# Design review: a minibinder against bacteriohemerythrin

Target, bacteriohemerythrin from Pseudomonadota: MADSDSIQWNDTMLTGVDEMDVQHHILVDTLIDANARLTDDANDPLFEQITRDLLAYAIYHFDTEEQLMMRYGYAAKAPEEAERHLNQHRRFSDRVVAMRNEARAGKPGSREALLTFLRDWLINHILTTDKELGRFVLSATAKP

Starting binder, 91 residues: NLPDLLEAYRNLDELNDDELSQLFTALMGYVTRQIAAFDDPEVKREILRAMLRAIREKKGLDADQAREHIRESMGRLFRMIEDYHQRKAAQ

This is the structural model for those sequences.
Amino acid sequence: MADSDSIQWNDTMLTGVDEMDVQHHILVDTLIDANARLTDDANDPLFEQITRDLLAYAIYHFDTEEQLMMRYGYAAKAPEEAERHLNQHRRFSDRVVAMRNEARAGKPGSREALLTFLRDWLINHILTTDKELGRFVLSATAKP
Amino acid sequence: NLPDLLEAYRNLDELNDDELSQLFTALMGYVTRQIAAFDDPEVKREILRAMLRAIREKKGLDADQAREHIRESMGRLFRMIEDYHQRKAAQ
């Protein structure tokens, strides 16, 4: 398992699609910042603001990807990949709402669990599913 | 590209609803590209928050409201970006 506290933005995360890569860079940097602050103080009063902003940016990023899918006809040309990708976005959103409610309710360890989930899930999504979309977009925009 | 983006921004009053939406999306992409290179997490977080607020508040606006919103939100975002550049240059 990779040490989540030592994750840094790097070129292995590149999809080759500039708009995706810039947003992925922001997500990774934001994840690193959030984990550094909350590792130092699990009761940090900024926890809700930091996690809310991270979630909002993730949703904005998902919308960008969904717009890329529509623009290039991903669902028509790679329907199983498109369905899997959209389901991941939906399941992420549902899971995060539930985990935030647990953290807001004060369940022990719930803040750390939410941060671990956000980091691990988003990094895995960037390195796997988003690269599939990236390859599709690159092939659709390539000139002979 | 940036020159075409800035020209469209200068001509906000000439844009229809679809063009305003496209411009706003491109401007948010520009802000994202700018802050991706920043090395101050607190500044990045503050600008990100302002950007996300601008995105949220644009939803449901008619064209006249969208023009004013884009003008106001980008004015704030451009100032925040310029302030960072000036602090960086002074180091």
């Amino acid at each position: 398992m990779a040490d989540s506290d030592s994750i840094q933005w790097n070129d292995t995360m590149l999809t080759g699609v500039d708009e995706m890569d810039v947003q992925h860079h922001i997500l990774v940097d934001t994840l690193i910042d959030a984990n550094a602050r909350l590792t130092d103080d699990a009761n940090d009063p900024l926890f809700e603001q930091i996690t809310r902003d991270l979630l909002a940016y993730a949703i904005y990023h998902f919308d960008t990807e969904e717009q890329l899918m529509m623009r290039y006809g991903y669902a028509a040309k790679a329907p199983e990949e498109a369905e899997r990708h959209l389901n991941q976005h939906r399941r992420f959103s549902d899971r995060v709402v539930a985990m935030r409610n647990e953290a807001r309710a004060g369940k022990p360890g719930s803040r750390e669990a939410l941060l671990t989930f956000l980091r691990d899930w988003l990094i895995n999504h960037i390195l796997t599913t988003d690269k599939e979309l990236g390859r599709f977009v690159l092939s659709a925009t390539a000139k002979p | 590209n940036l020159p075409d983006l800035l020209e469209a921004y200068r001509n906000l009053d000439e844009l229809n609803d679809d063009e305003l939406s496209q411009l706003f999306t491109a401007l948010m992409g520009y802000v994202t590209r700018q802050i991706a290179a920043f090395d101050d997490p607190e500044v990045k977080r503050e600008i990100l928050r302002a950007m996300l607020r601008a995105i949220r508040e644009k939803k449901g606006l008619d064209a006249d409201q969208a023009r004013e919103h884009i003008r106001e939100s980008m004015g704030r975002l451009f100032r925040m970006i310029e302030d960072y550049h000036q602090r960086k240059a002074a180091q």

The site was a helical surface of the target, where Val22, Ile26, Ala56, Tyr57 and Tyr60 offered nonpolar contact and Asp18, Asp29, Asp33 and Asp53 offered negative charge. The binder met it with helix 2 (including positions 25 to 36) and helix 3 (including 41 to 56).

Nothing here was made or tested, and all structures and binding effects are predictions. Each mutant was built on and compared with the baseline, the best design up to then. Substitutions always refer to the binder.

## 1. Gly29 to Pro, Ala36 to Asp

According to the structural model, Gly29 to Pro with Ala36 to Asp left binding about the same, so the baseline stayed. Position 29 only grazed the target either way. Asp36 exchanged alanine's contact with target Ile26 for contact with Val22 and a hydrogen bond to His25, while binder Thr32 lost target Gln23. Gains and losses may have cancelled.

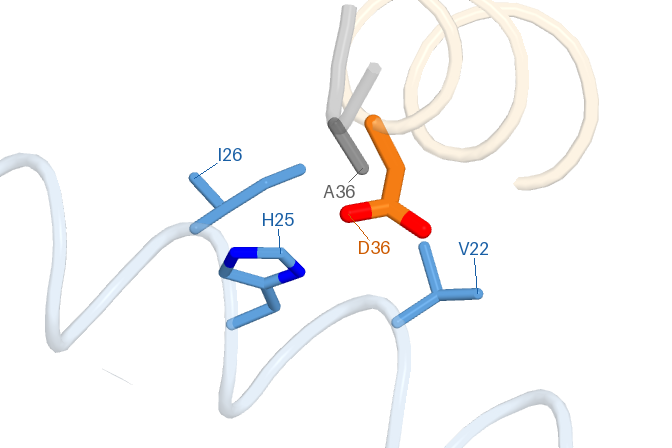
Ala36 to Asp beside target Val22, His25 and Ile26, with the old side chain gray, the new one orange and target residues blue. Here and below, any dashes link polar atoms that lie close in one sampled model; a bond that most other predictions lack is treated as absent in the text.

## 2. Ile35 to Leu, Arg45 to Met

Ile35 to Leu with Arg45 to Met left the predicted hold on the target far looser, with no reliable binding arrangement. Ile35 had rested on target Ile26, and Arg45 had formed a salt bridge with target Asp33. Methionine cannot keep that bridge, though the reshaped side chain at 35 may also have mattered.

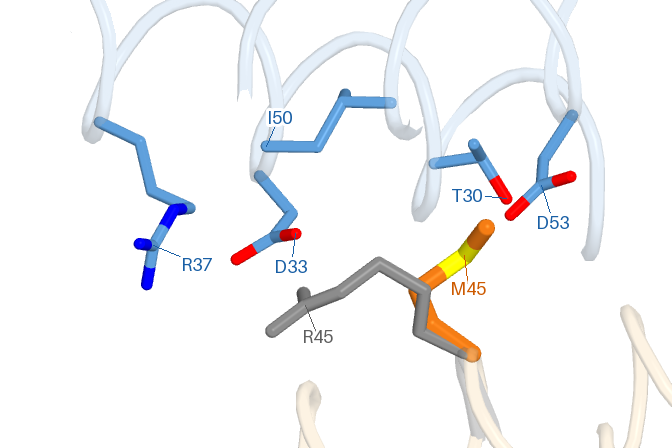
Arg45 to Met, laid onto the earlier design's pose, near target Asp33, Arg37 and Ile50.

## 3. Lys44 to Glu

The Lys44 to Glu mutant was predicted to be far less able to bind, and could not be placed with confidence. Lys44 had paired with target Asp29. Reversing its charge probably turned that attraction into repulsion.

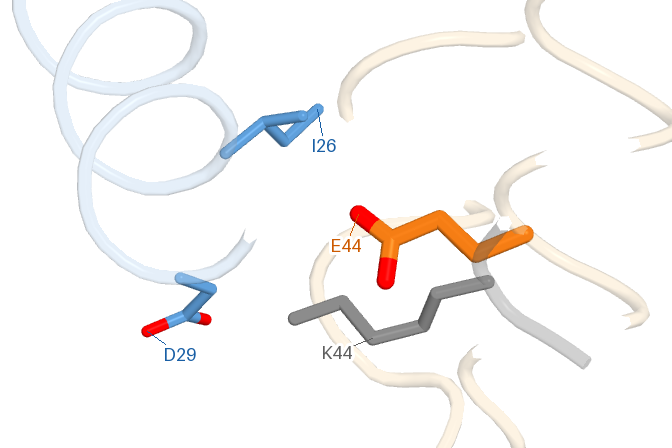
Lys44 to Glu with target Ile26 and Asp29.

## 4. Leu52 to Pro

Where Leu52 to Pro was made, predicted affinity fell steeply. Leucine had lain against target Asp53, Ala56 and Tyr57, and the mutant had no dependable pose. Proline lacks the backbone hydrogen a helix needs, so it may have distorted helix 3 as well as removing packing.

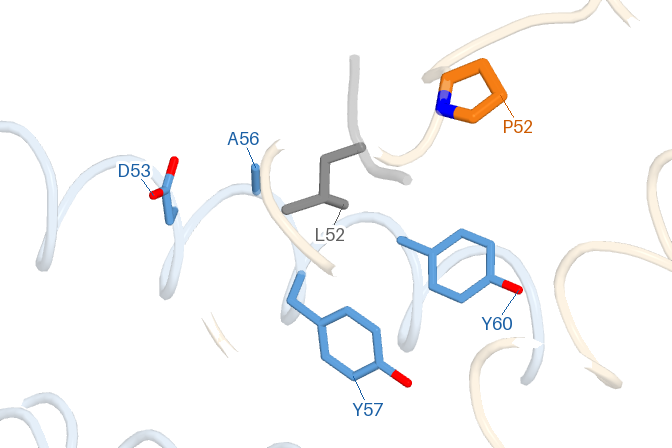
Leu52 to Pro, laid onto the earlier design's pose, facing target Asp53, Ala56, Tyr57 and Tyr60.

## 5. Leu48 to Val, Leu52 to Lys

Bearing Leu48 to Val and Leu52 to Lys, the binder was expected to bind much less strongly, and its placement became uncertain. Both leucines had touched target Tyr57, and Leu48 also reached Ile26. Shortening one and charging the other plausibly weakened this nonpolar patch.

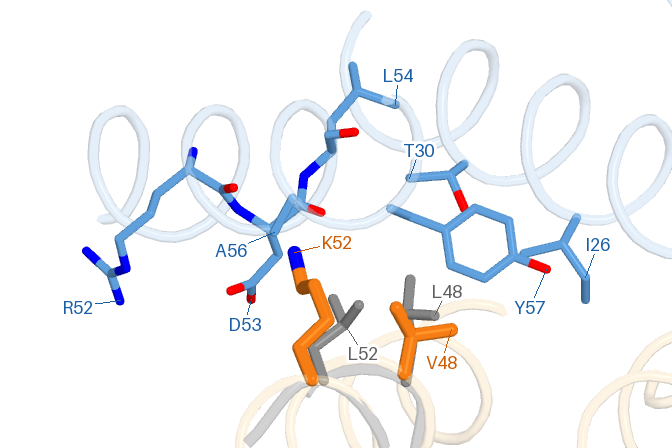
Leu48 to Val and Leu52 to Lys, laid onto the earlier design's pose, with target residues including Ile26, Asp53 and Tyr57.

## 6. Leu52 to Phe, Ile55 to Val

Introduced together, Leu52 to Phe and Ile55 to Val severely impaired predicted binding. The original residues had covered target Tyr57 and Tyr60, respectively. Both replacements were still hydrophobic, and without a trustworthy pose the loss could not be assigned to either.

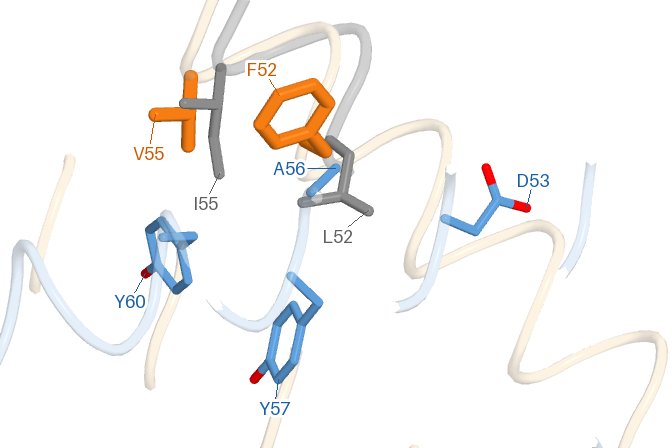
Leu52 to Phe and Ile55 to Val opposite target Asp53, Ala56, Tyr57 and Tyr60.

## 7. Thr32 to Trp, Leu52 to Met

In the model, Thr32 to Trp with Leu52 to Met greatly decreased binding and left the docking unresolved. Thr32 had fitted against target Val22, Gln23 and Ile26, where tryptophan may have been too large. Methionine's effect beside target Tyr57 could not be separated from this.

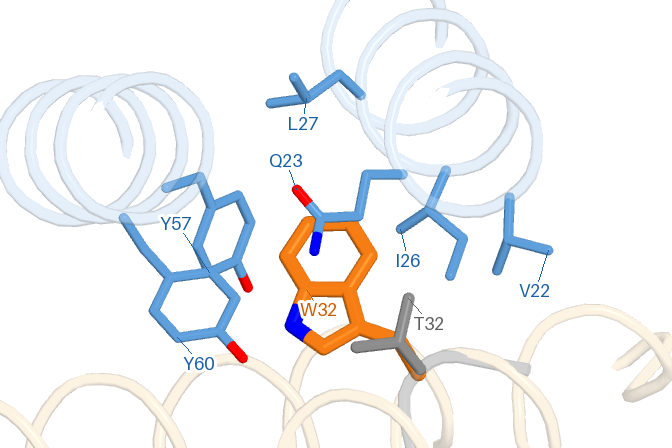
Thr32 to Trp among target residues including Val22, Gln23 and Ile26.

## 8. Gly29 to Ile, Arg33 to Glu

Gly29 to Ile with Arg33 to Glu made the computed hold much looser, and no convincing complex emerged. Arg33 had bridged to target Asp18, so glutamate would bring like charges together. Isoleucine also added bulk where glycine had only brushed target Tyr60.

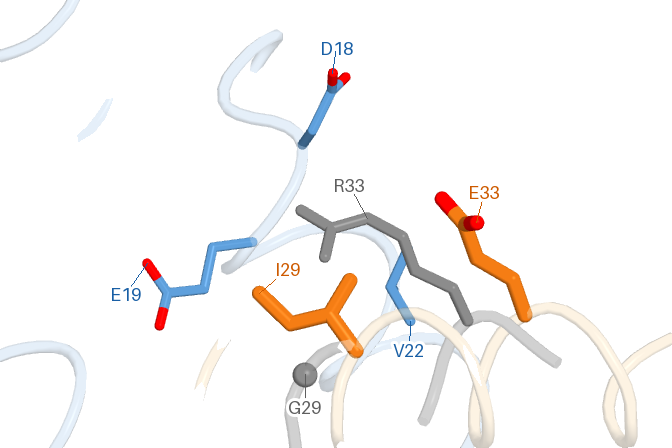
Arg33 to Glu and Gly29 to Ile with target Asp18, Glu19 and Val22.

## 9. Arg33 to Lys, Arg45 to Glu

The mutant combining Arg33 to Lys and Arg45 to Glu was predicted to be much less able to bind, with no settled pose. Lysine kept the positive charge near target Asp18. The likelier cause was Glu45, which put an acid where arginine had paired with target Asp33.

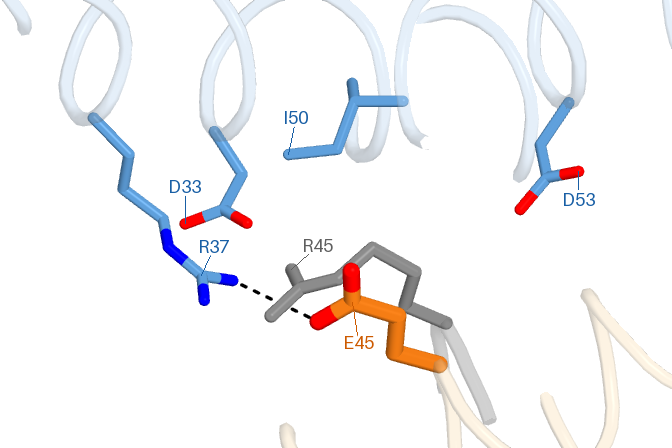
Arg45 to Glu near target Asp33, Arg37, Ile50 and Asp53.

## 10. Arg33 to Leu, Lys44 to Ser

With Arg33 to Leu and Lys44 to Ser, predicted affinity dropped sharply and the binder's position was in doubt. Neither replacement could maintain the salt bridges to target Asp18 and Asp29, so each helix presumably lost an electrostatic anchor.

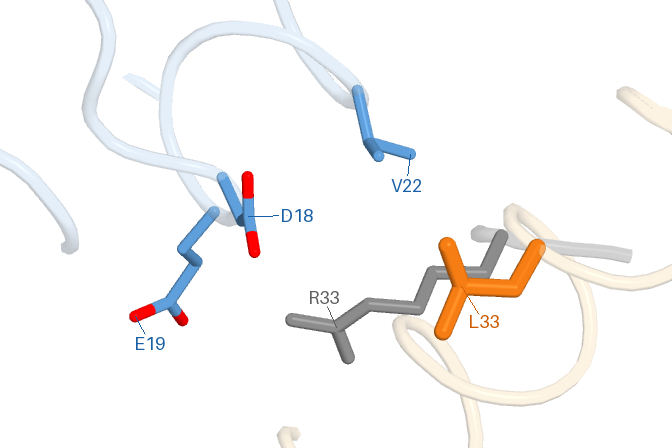
Arg33 to Leu beside target Asp18, Glu19 and Val22.

## 11. Arg33 to Ile, Ile55 to Val

Carrying Arg33 to Ile and Ile55 to Val, the binder was computed to bind far less strongly, without a credible pose. Isoleucine could not pair with target Asp18, and valine offered less surface to target Tyr60. Either might have been responsible.

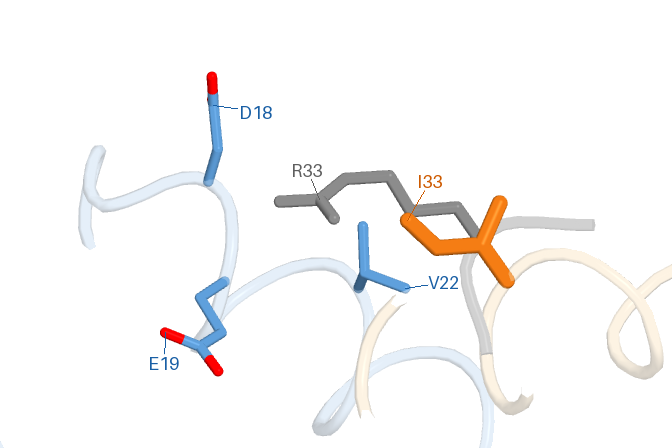
Arg33 to Ile beside target Asp18, Glu19 and Val22.

## 12. Ala36 to Met, Leu52 to Phe

Ala36 to Met with Leu52 to Phe impaired predicted binding. Both enlarged side chains at existing contacts, by target Ile26 and Tyr57 respectively. The pose was too uncertain to show whether either caused crowding, and the starting design remained the baseline.

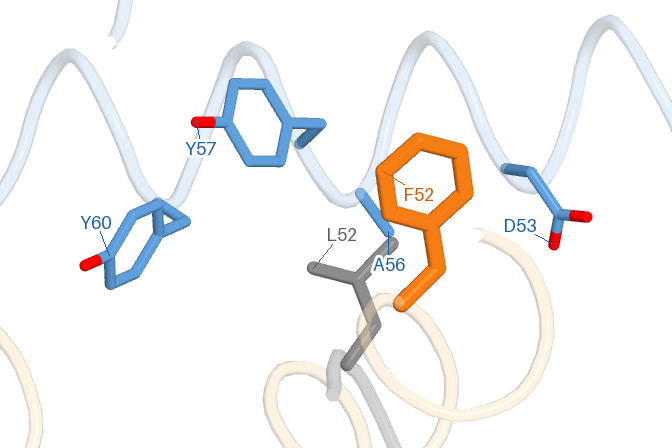
Leu52 to Phe opposite target Asp53, Ala56, Tyr57 and Tyr60.

## 13. Thr25 to Asn, Ala36 to Val

According to the model, Thr25 to Asn with Ala36 to Val greatly increased binding, and this mutant became the baseline. Valine kept alanine's contact with target Ile26 and added His25, suggesting a fuller fit. Asn25 lightly touched target Tyr60 and Gln67, whereas threonine had made no steady contact. Binder Arg45 also no longer sat close to the like charge of target Arg37. Neither substitution could be credited alone.

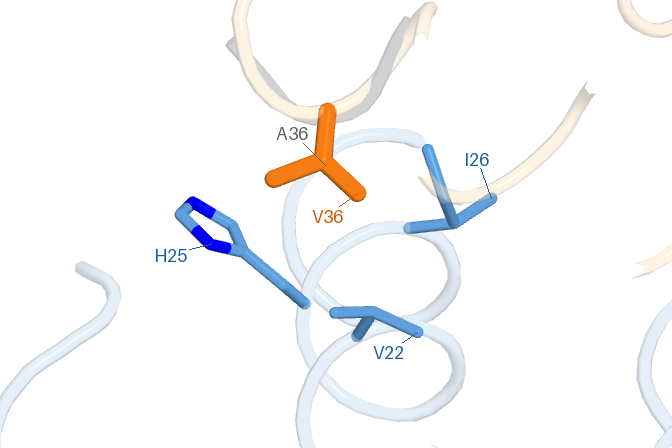
Ala36 to Val against target Val22, His25 and Ile26.

## 14. Arg33 to Lys, Arg49 to His

Arg33 to Lys with Arg49 to His left the predicted hold about as it was, and neither was kept. Lys33 lost arginine's contact with target Val22. His49 still lay against target Gln49 and Asp53, but hydrogen-bonded to Asp53 instead of Gln49. Neither arginine seemed essential in this baseline.

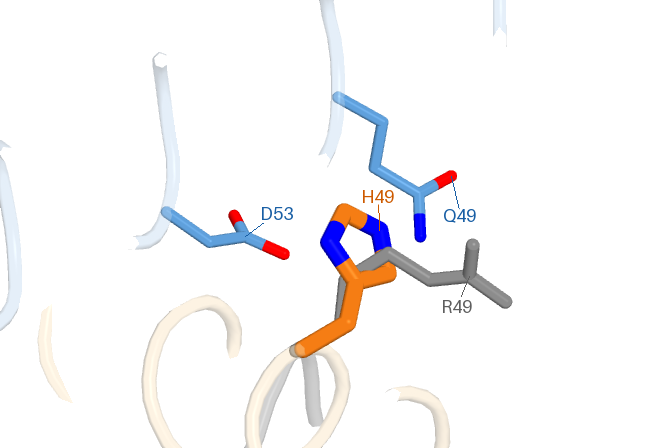
Arg49 to His with target Gln49 and Asp53.

## 15. Leu52 to Phe

The Leu52 to Phe mutant was predicted to be better able to bind and became the baseline. The ring retained target Asp53 and Tyr57, gave up Ala56 and reached Ile26 and Thr30, apparently spanning the site better. Binder Asn25 and Gly29 gained backbone hydrogen bonds with target Tyr60, although Arg45 and Leu48 lost some packing. The losses in mutants 6 and 12 may therefore have reflected the accompanying substitutions or the older baseline.

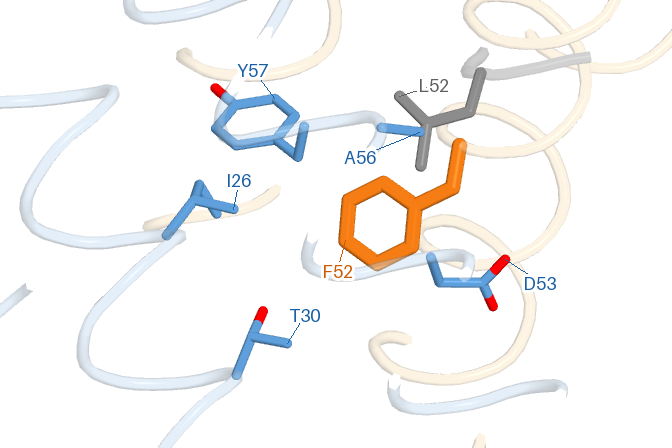
Leu52 to Phe among target Ile26, Thr30, Asp53, Ala56 and Tyr57.

## 16. Met28 to Leu, Arg45 to Phe

Where Met28 to Leu and Arg45 to Phe were made, predicted affinity fell a long way. Leu28 still contacted target Tyr60. Phe45, however, replaced the salt bridge to target Asp33 with a nonpolar ring against Asp29 and Asp33, probably a poor match. Hydrogen bonds from binder Thr32 to target Tyr57 and from binder Arg49 to target Gln49 also disappeared.

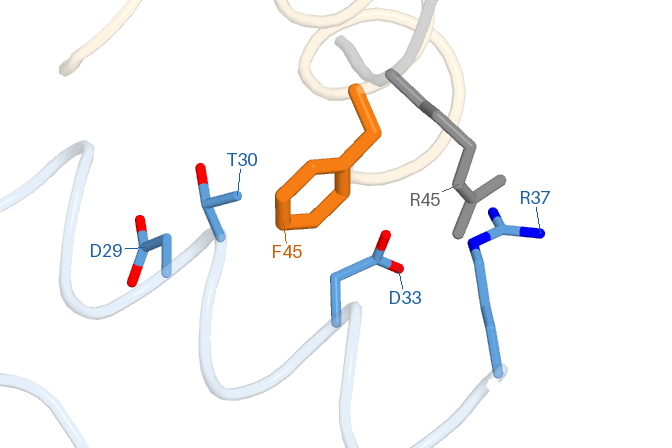
Arg45 to Phe near target Asp29, Thr30, Asp33 and Arg37.

## 17. Arg49 to Trp, Arg56 to Met

Bearing Arg49 to Trp and Arg56 to Met, the binder was expected to bind far less strongly. Its pose shifted, with Trp49 leaving target Gln49 for Thr30 and Asp33. Met56 met target Ala56 and Tyr57, giving up arginine's salt bridge to Asp53. Binder Asn25 and Met28 lost target Tyr60, which may have outweighed the new contacts.

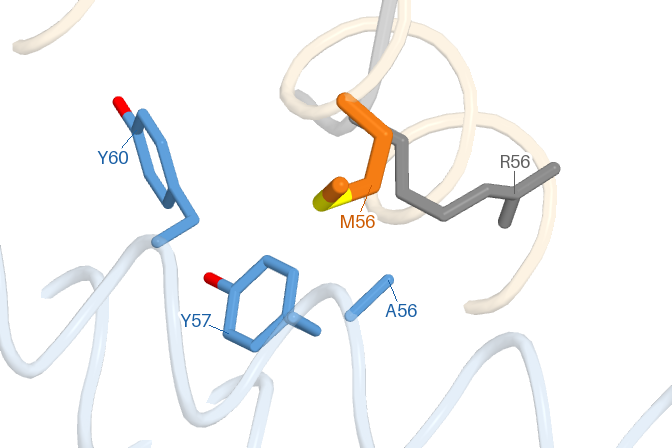
Arg56 to Met, with the old binder laid onto the new pose, beside target Ala56, Tyr57 and Tyr60.

## 18. Leu48 to Arg, Arg56 to Trp

Introduced together, Leu48 to Arg and Arg56 to Trp improved predicted binding, and both entered the baseline. Arg48 kept contact with target Ile26 while adding a hydrogen bond to Thr30 and a salt bridge to Asp33, a suitable role for a long side chain with a charged tip. Trp56 surrendered the bridge to target Asp53, but removed a like-charge pairing with target Arg52 and lay across Arg52, Leu55 and Ala56. Either or both could explain the gain.

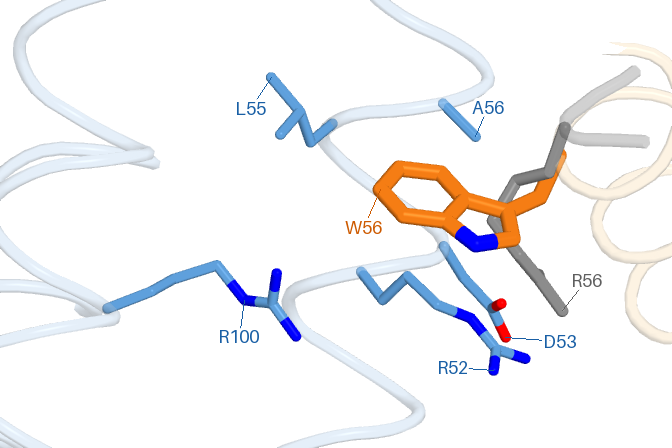
Arg56 to Trp with target residues including Arg52, Asp53, Leu55 and Ala56.

## 19. Met28 to His

In the structural model, Met28 to His greatly decreased binding and was not kept. Methionine had rested against target Tyr60, which histidine hardly reached. Binder Asn25 and Gly29 lost their backbone hydrogen bonds with Tyr60, and Asn25 lost its bond to target Asp63. Nonpolar packing at 28 thus appeared to support the neighboring polar contacts.

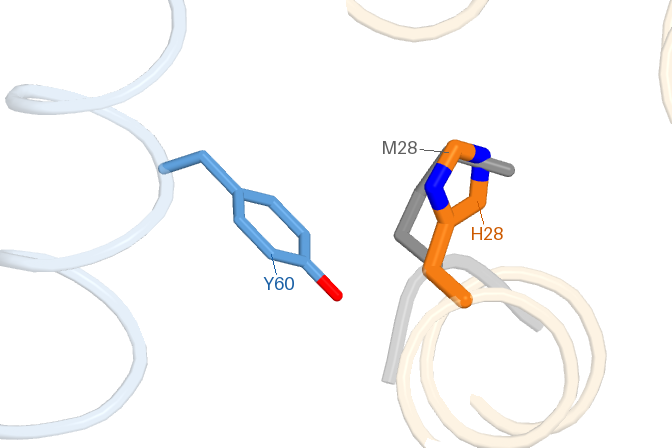
Met28 to His beside target Tyr60.

## The best design

Mutant 18 was the best overall, with a confidently modelled interface and far better predicted binding than the start. It carried Thr25 to Asn, Ala36 to Val, Leu48 to Arg, Leu52 to Phe and Arg56 to Trp.

Final sequence: NLPDLLEAYRNLDELNDDELSQLFNALMGYVTRQIVAFDDPEVKREIRRAMFRAIWEKKGLDADQAREHIRESMGRLFRMIEDYHQRKAAQ

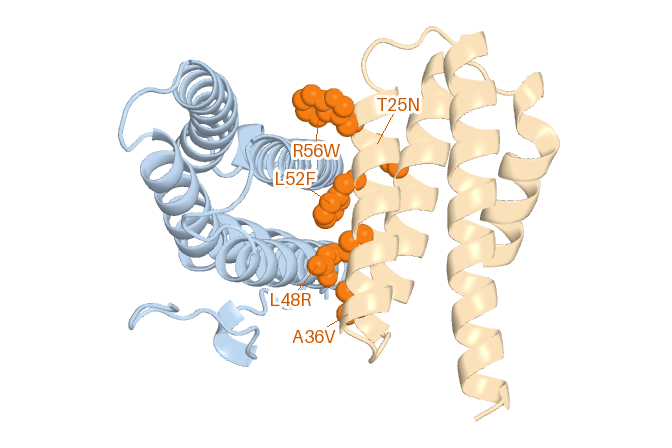
The final complex, with the target pale blue, the binder pale orange and side chains that differ from the start as orange spheres.

## What this target wants

The predictions favored a nonpolar center over target Val22, Ile26 and Tyr57, covered by compact Thr32, Ile35 and Val36 from helix 2 and by Met51 and Phe52 from helix 3. Target Tyr60 was best served by Met28 and Ile55, with hydrogen bonding at binder positions 25 and 29.

Around that center, the models favored positive side chains facing target acids: binder Lys44 at Asp29, Arg48 at Asp33 and Arg33 at Asp18. At binder position 56, they accepted a broad aromatic ring beside target Arg52, Leu55 and Ala56.

They argued against glutamate at binder position 44, proline at 52, histidine at 28, and shifts away from target Tyr60. Acidic or nonpolar replacements at 33 and 45, tryptophan at 32 or 49, and valine at 55 also fared poorly, but only ever alongside another substitution, so those warnings are less certain.